Biochemist: The target is a winged helix DNA-binding domain-containing protein from Candidatus Aenigmatarchaeota archaeon.

Target sequence: MEAWPGFDRVVHEPVKFLILESLYTQEMSFSNLLHSLQKSMKNLSSGNLAGHLRYLERAGYINSRRWFEGRKPSVRYTISELGKRKFEEYVSGRSLDLKNRFA

Starting minibinder: MKIKNIDDLIEFIKENGDKMPKKSLAMLIAEAFFKLDLEDAIKLSLFLGDNGEDYDDIGDEEFDEIKKSINPDGKFDFDAAYEFVLEQIKENQ

A model of the two together, with the target as the first chain:
Amino acid sequence: MEAWPGFDRVVHEPVKFLILESLYTQEMSFSNLLHSLQKSMKNLSSGNLAGHLRYLERAGYINSRRWFEGRKPSVRYTISELGKRKFEEYVSGRSLDLKNRFA
Amino acid sequence: MKIKNIDDLIEFIKENGDKMPKKSLAMLIAEAFFKLDLEDAIKLSLFLGDNGEDYDDIGDEEFDEIKKSINPDGKFDFDAAYEFVLEQIKENQ
Repeated sequence: MEAWPGFDRVVHEPVKFLILESLYTQEMSFSNLLHSLQKSMKNLSSGNLAGHLRYLERAGYINSRRWFEGRKPSVRYTISELGKRKFEEYVSGRSLDLKNRFA
Repeated sequence: MKIKNIDDLIEFIKENGDKMPKKSLAMLIAEAFFKLDLEDAIKLSLFLGDNGEDYDDIGDEEFDEIKKSINPDGKFDFDAAYEFVLEQIKENQ
């Protein structure tokens, strides 16, 4: 049994969880996200990260925008309201589930 | 040879970017960045972040006008980009 109230298969995926956690508090560029996640997952490729971000965007969990920081192009990501709710419900539900198991 | 994909475009910029007027290079980069598929736009942004030199000497106002002129609807046309680059290199000689 892997389900609890607030369980979400998308948030449960390890790379997607870390992406949503990173974006929960701040907008991040693709390169900053890659660098940050590689500290925990040193073998994460840019192509793999792009695939996860595409999935999350298509599912409505994040948004992307294209931006110029001065003359430097940057693809930047923000967590959506849906993504925030799903992430929060997942974390809260997991925490309550663990407490109920060990109470 | 022709520019057929993002990897060709990046290579062409590396080898020939300094042979173009700076404004023309800025226009090409902005057009590509806004019209490429997201994955290709990411590749371009990483290239320019890691290996980018100052590719323009135009003022902020002129750069803003270039950005405003780009219609994000539509796909980046690699063939048109190749012809544009060849023409700009010729005119800059």

Structural biologist: Every structure and effect here comes from computational prediction, not measurement.

Biochemist: If the binder carried E39F, would it bind more strongly?

Structural biologist: No, it is predicted to weaken. E39, on the binder's third helix, forms a salt bridge with target R54. Phenylalanine rests against target A50 and R54 but cannot pair with the charge, which probably explains the loss. The starting design remains the template, our best so far.

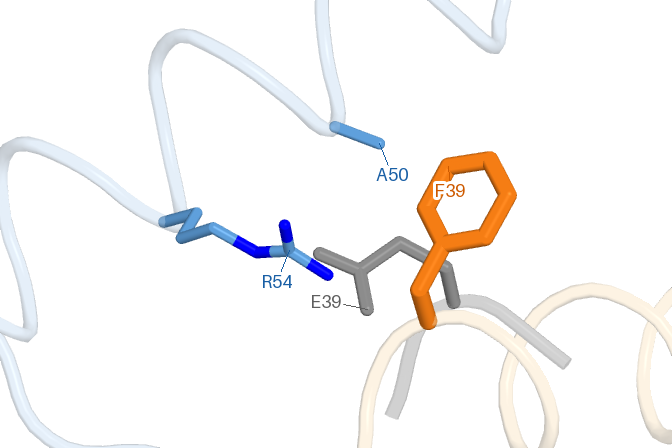
E39F near target A50 and R54, with the old side chain gray, the new one orange and target residues blue. These views use one predicted model apiece and draw its polar contacts as dashes; the text goes by what most predictions agree on, which may be fewer bonds.

Biochemist: Quick check on F33Y, L38F, I42M and I58L together: gain, loss, or wash?

Structural biologist: A large predicted loss, with no reliable placement on the target. In the template, F33 lies against target R66, F68 and P73 through V75, while L38 and I42 also cover V75. Reshaping this cluster may spoil the fit, but no single substitution can be blamed.

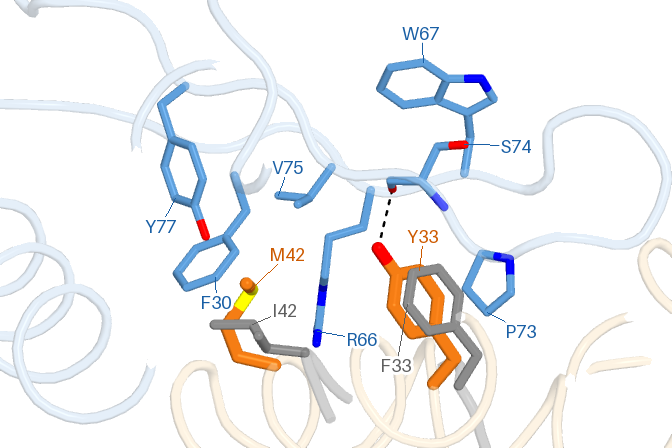
F33Y and I42M with target F30, R66, P73 and V75.

Biochemist: Any binding benefit from F63M?

Structural biologist: None, it's a predicted liability. F63, on the binder's fourth helix, touches target F68 and R71. Methionine keeps only F68, and binder G59 loses its backbone hydrogen bond to R71. A flat ring probably supports that arginine better than a flexible chain.

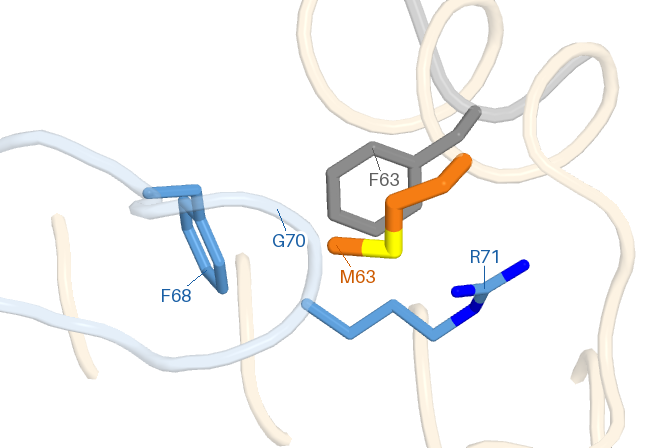
F63M with target F68, G70 and R71.

Biochemist: Would a mutant with F34L, I42V, D56Q and K67Y bind better?

Structural biologist: No, predicted binding falls sharply, and the pose is uncertain. Binder F34 normally meets target R66 and F68, and I42 meets target F30 and V75. Shrinking both could loosen the packing, though the other two substitutions may contribute.

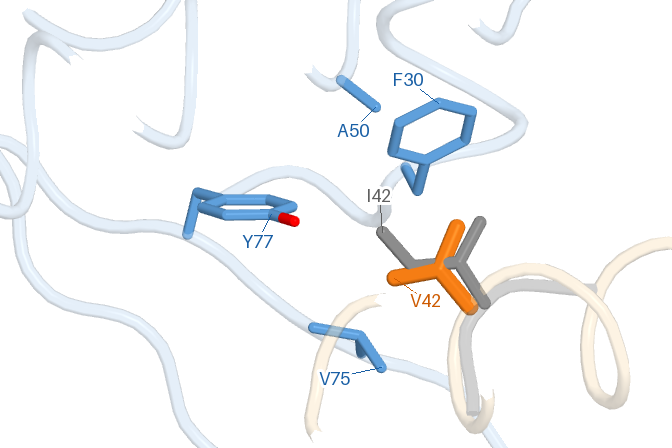
I42V with target F30, A50, V75 and Y77.

Biochemist: And L36Y: gain, loss, or wash?

Structural biologist: A heavy loss in the prediction, with no trustworthy pose. L36 sits in a binder loop and hydrogen-bonds to target R66 through its backbone. Tyrosine has the same backbone, so the contacts don't explain this; perhaps its bulk disturbs the loop.

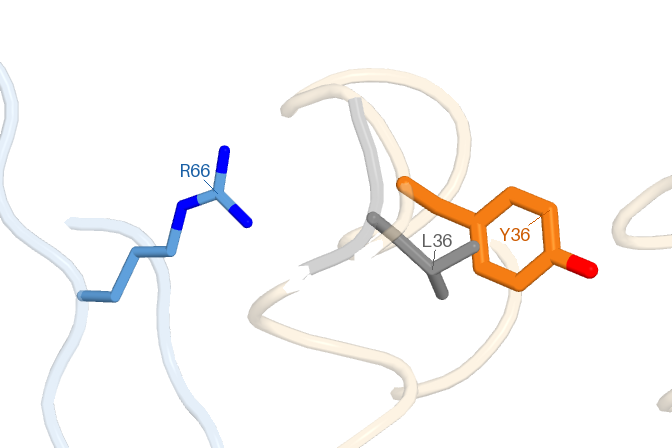
L36Y laid onto the template's pose, beside target R66.

Biochemist: Any benefit from combining F33Y, F34L, E39I and L46F?

Structural biologist: None, the mutant is predicted to be much weaker and has no dependable pose. It alters both phenylalanines facing target R66, removes the charge paired with target R54 and enlarges the residue against target F30 and S31. Their effects can't be separated.

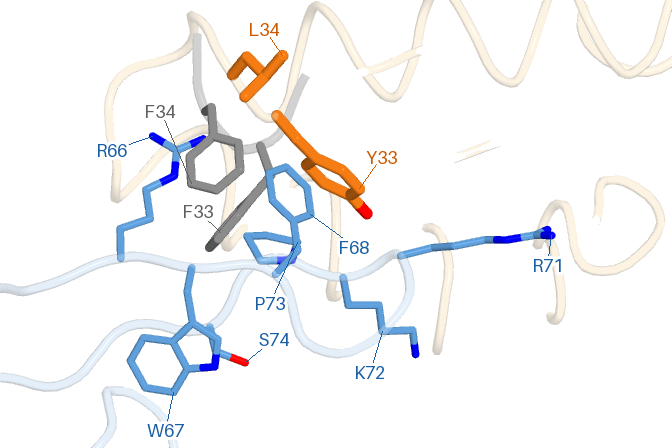
F33Y and F34L with target R66, W67, F68 and P73.

Biochemist: Would F33Q, A41S, G49S and I58K strengthen binding?

Structural biologist: No, they would weaken it greatly in the model, leaving the placement unresolved. Binder A41 and G49 only graze the target, and I58 bonds to target R71 through its backbone. Replacing the extensively packed F33 ring with polar glutamine is a plausible cause, but an unproven one.

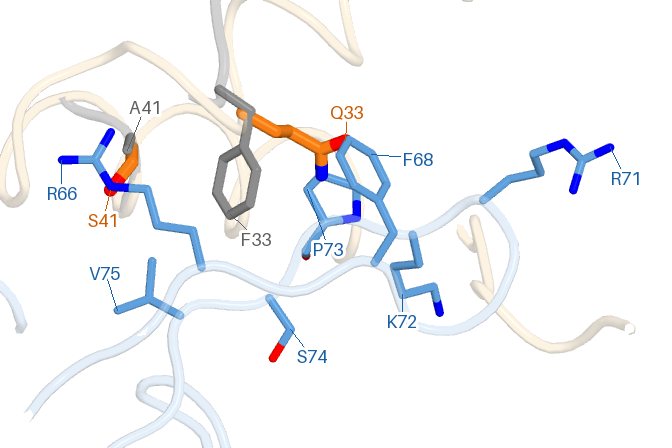
F33Q and A41S laid onto the template's pose, near target R66, F68, P73 and V75.

Biochemist: Gain, loss, or wash for L38I, I58M, G59K and F63K?

Structural biologist: A large computed loss, without a credible pose. Binder L38 ordinarily touches target V75, and the other three all engage target R71. Two lysines near that arginine could repel it, though neither is tested alone.

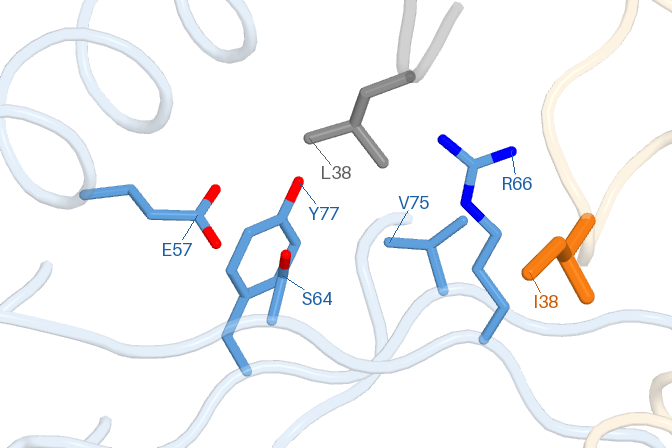
L38I laid onto the template's pose, near target S64, R66 and V75.

Biochemist: Any binding benefit from G59P?

Structural biologist: Yes, a predicted benefit. Proline gives up this loop residue's backbone hydrogen bond to target R71, and neighboring contacts rearrange. Binder Y55 now bonds to R71 through its own backbone instead of to the arginine's backbone. Binder F34 gains target W67 and binder A41 gains target R66, while binder F33 and S45 lose target F68 and P73, respectively. Proline may stiffen the loop in a useful shape. This mutant becomes the template.

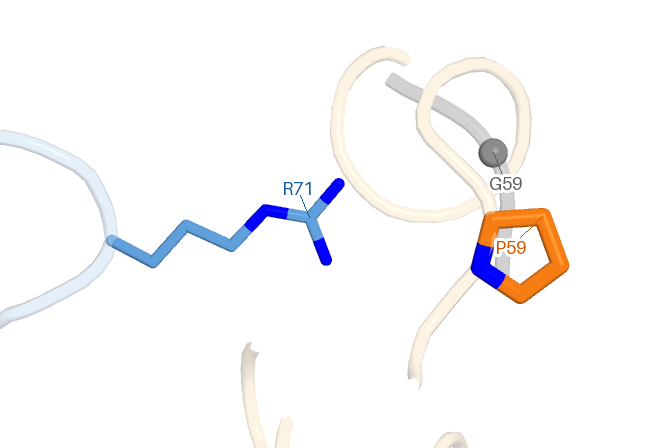
G59P beside target R71.

Biochemist: If that template carried F34Y, would binding get stronger?

Structural biologist: No, it is expected to get far weaker, and no clear pose emerges. F34, on the binder's second helix, now nestles against target R66, W67 and F68. There may be no room or partner for an added hydroxyl.

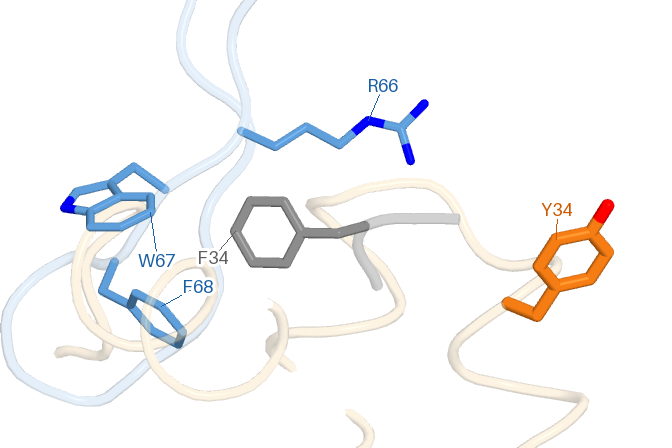
F34Y laid onto the template's pose, with target R66, W67 and F68.

Biochemist: Quick check on F63E: gain, loss, or wash?

Structural biologist: A steep predicted loss, with the placement in doubt. Glutamate could in principle pair with target R71, but it removes the ring lying against that residue and target F68. As with methionine, the missing aromatic surface seems to matter.

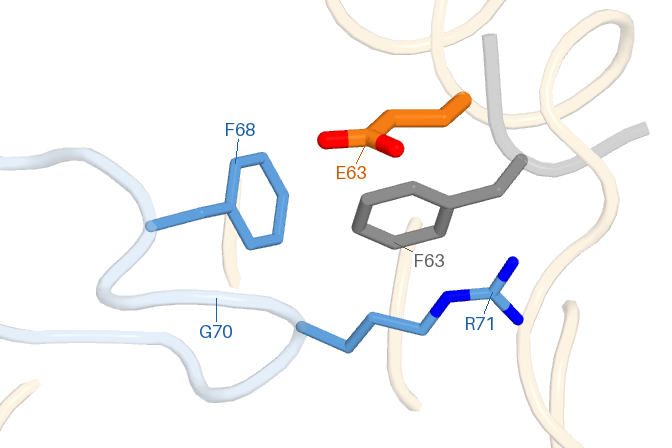
F63E laid onto the template's pose, with target F68, G70 and R71.

Biochemist: Any benefit from F34V?

Structural biologist: None, it's a severe predicted liability, with no convincing pose. Valine is hydrophobic but probably too short to span target R66, W67 and F68. Together with the tyrosine result, that suggests a close fit to phenylalanine.

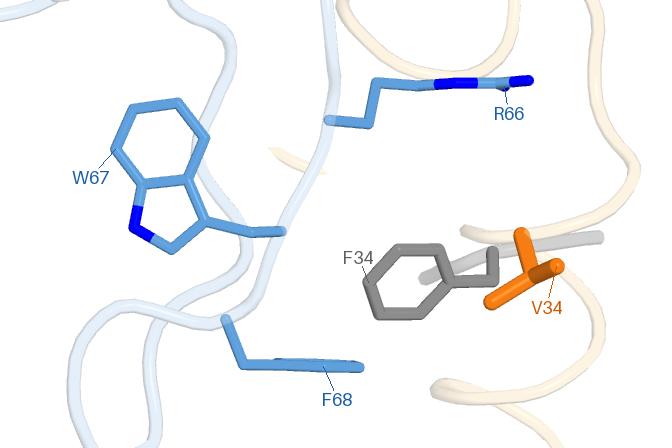
F34V with target R66, W67 and F68.

Biochemist: Would L46E tighten binding?

Structural biologist: No, modelled binding weakens. On the binder's third helix, leucine's contact with target F30 gives way to a hydrogen bond with target S46, and binder Y55 loses its backbone bond to target R71. The new polar contact apparently doesn't repay those losses.

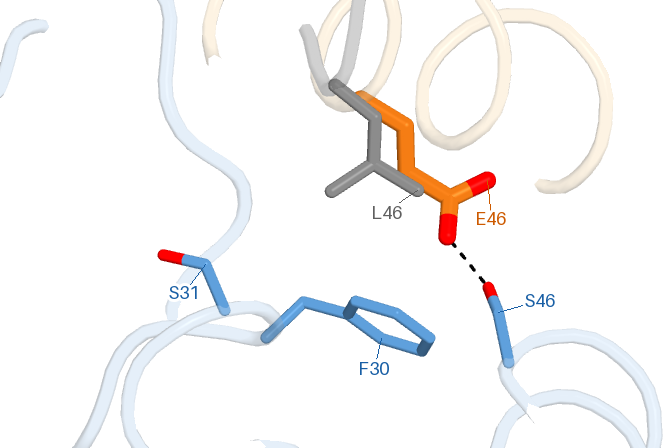
L46E with target F30, S31 and S46.

Biochemist: F33Y, I42A, D56L and D60M: gain, loss, or wash?

Structural biologist: A large predicted loss. Binder Y33 adds a hydrogen bond to the backbone of target S74, and binder L56 gains target F68 and R71. But A42 lets go of target F30 and V75, and M60 trades a salt bridge with R71 for packing. The bridge to target R54 also goes, as does packing by binder L38 and L46. The new contacts seem poor compensation, though no one substitution is isolated.

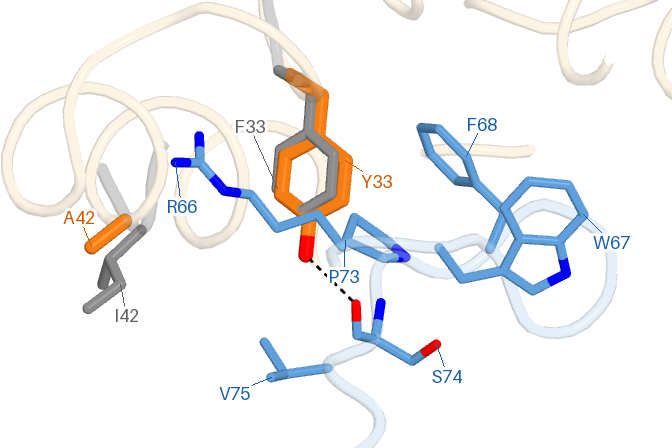
F33Y and I42A near target R66, S74 and V75, with the old binder laid onto the new pose.

Biochemist: Any benefit from I10A, I29V, E39D and L48M?

Structural biologist: Yes, predicted binding improves. D39 preserves the salt bridge with target R54 on a shorter side chain. M48 keeps leucine's contact with target P73, which binder S45 now touches again. V29 still only brushes P73, and position 10 has no lasting target contact before or after. These small changes don't reveal which substitution helps, and all four enter the template.

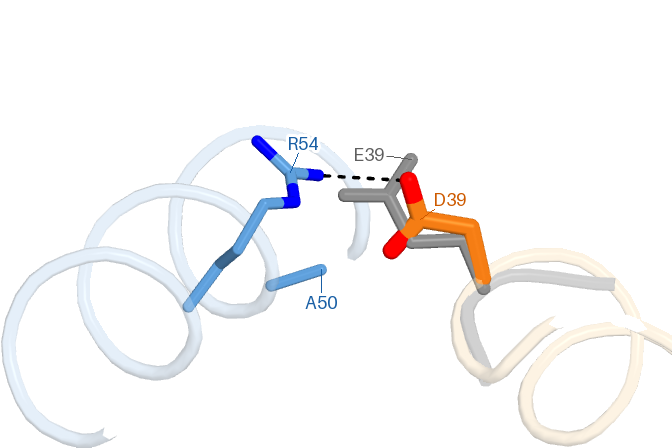
E39D with target A50 and R54.

Biochemist: Would adding L38Y, I42M, G49W and Y55Q strengthen binding?

Structural biologist: No, the prediction is weaker. Binder Y38 swaps packing on target V75 for a hydrogen bond to target Y77, and binder W49 reaches target S31, E69 and K72. M42 and Q55 keep their predecessors' partners, while binder S45 switches from packing on target P73 to bonding with its backbone. Reaching more residues isn't enough here, and the cause is unclear.

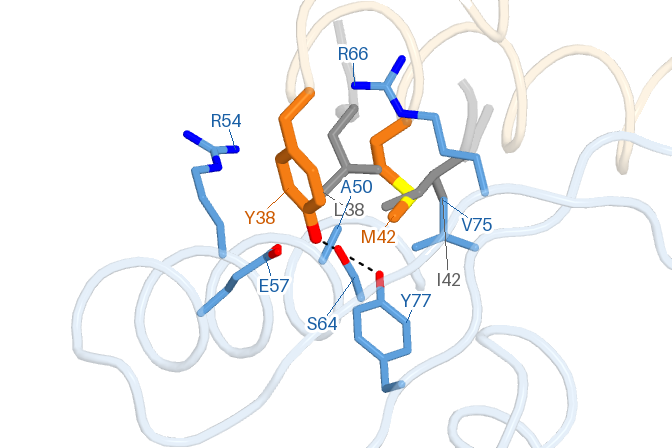
L38Y and I42M with target R54, E57, V75 and Y77.

Biochemist: Quick check on K67R: gain, loss, or wash?

Structural biologist: A large predicted loss, despite the conserved charge. Lysine, on the binder's fourth helix, lies against target W67 and F68; arginine keeps only F68. The pose shifts, with binder F34 losing W67 and binder I70 losing F68. Arginine's broader tip may fit poorly among these rings.

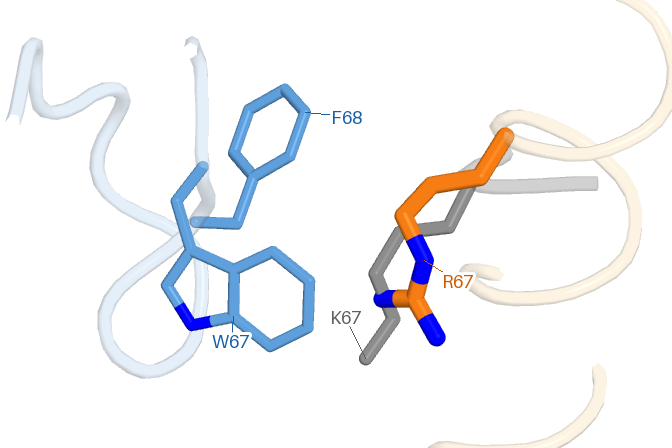
K67R with target W67 and F68.

Biochemist: Any binding benefit from I42Y?

Structural biologist: None, it's a major liability in the model. Isoleucine spans target F30 and V75. Tyrosine keeps F30 and reaches target S46 but leaves V75, and binder L46 loses F30. The ring is probably too bulky to sit between them.

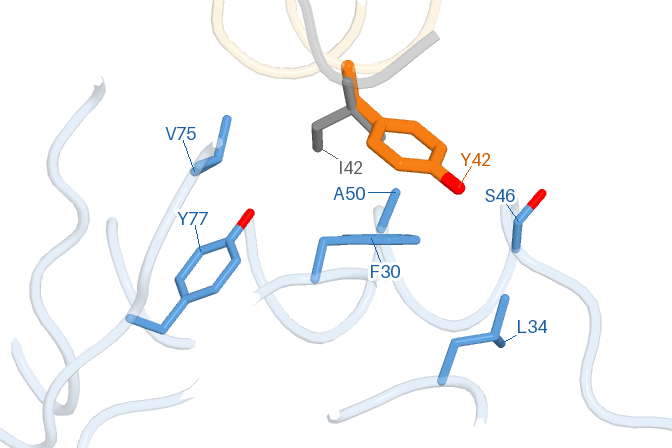
I42Y with target F30, S46, A50 and V75.

Biochemist: Which design is best overall?

Structural biologist: The one carrying G59P plus I10A, I29V, E39D and L48M. Its predicted binding is far better than the starting design's, and its interface is modelled with confidence.

Final sequence: MKIKNIDDLAEFIKENGDKMPKKSLAMLVAEAFFKLDLDDAIKLSLFMGDNGEDYDDIPDEEFDEIKKSINPDGKFDFDAAYEFVLEQIKENQ

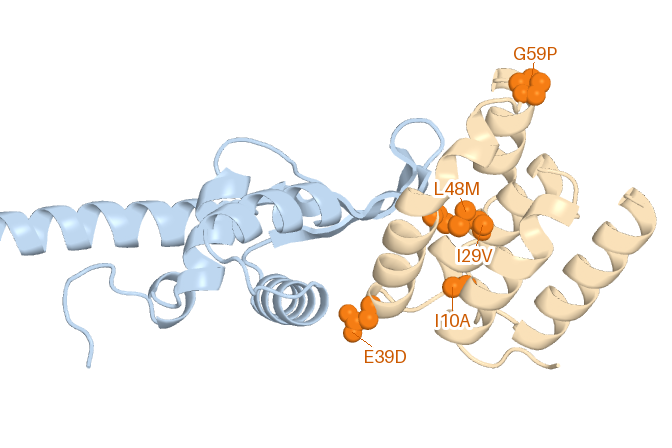
The final complex, with the target pale blue, the binder pale orange and side chains changed from the start as orange spheres.

Biochemist: So what does this target want from a binder?

Structural biologist: The predictions favor closely fitted packing flanked by acidic residues. Binder F34 and F63 cover the target's W67 and F68 region, and both do best as phenylalanine, with lysine preferred to arginine at 67. F33 spans target R66 and P73 through V75, although it is only ever changed alongside other residues. Medium-sized aliphatic side chains at binder 38, 42 and 46 suit target V75 and F30, with M48 against target P73.

Binder D39 and D60 pair with target R54 and R71. The backbones of binder 33, 36 and 58 hydrogen-bond to target R66 or R71, and proline is favored at 59. The predictions argue against tyrosine at 34, 36 or 42, valine at 34, phenylalanine in place of the acid at 39, and glutamate in place of the hydrophobic residues at 46 or 63.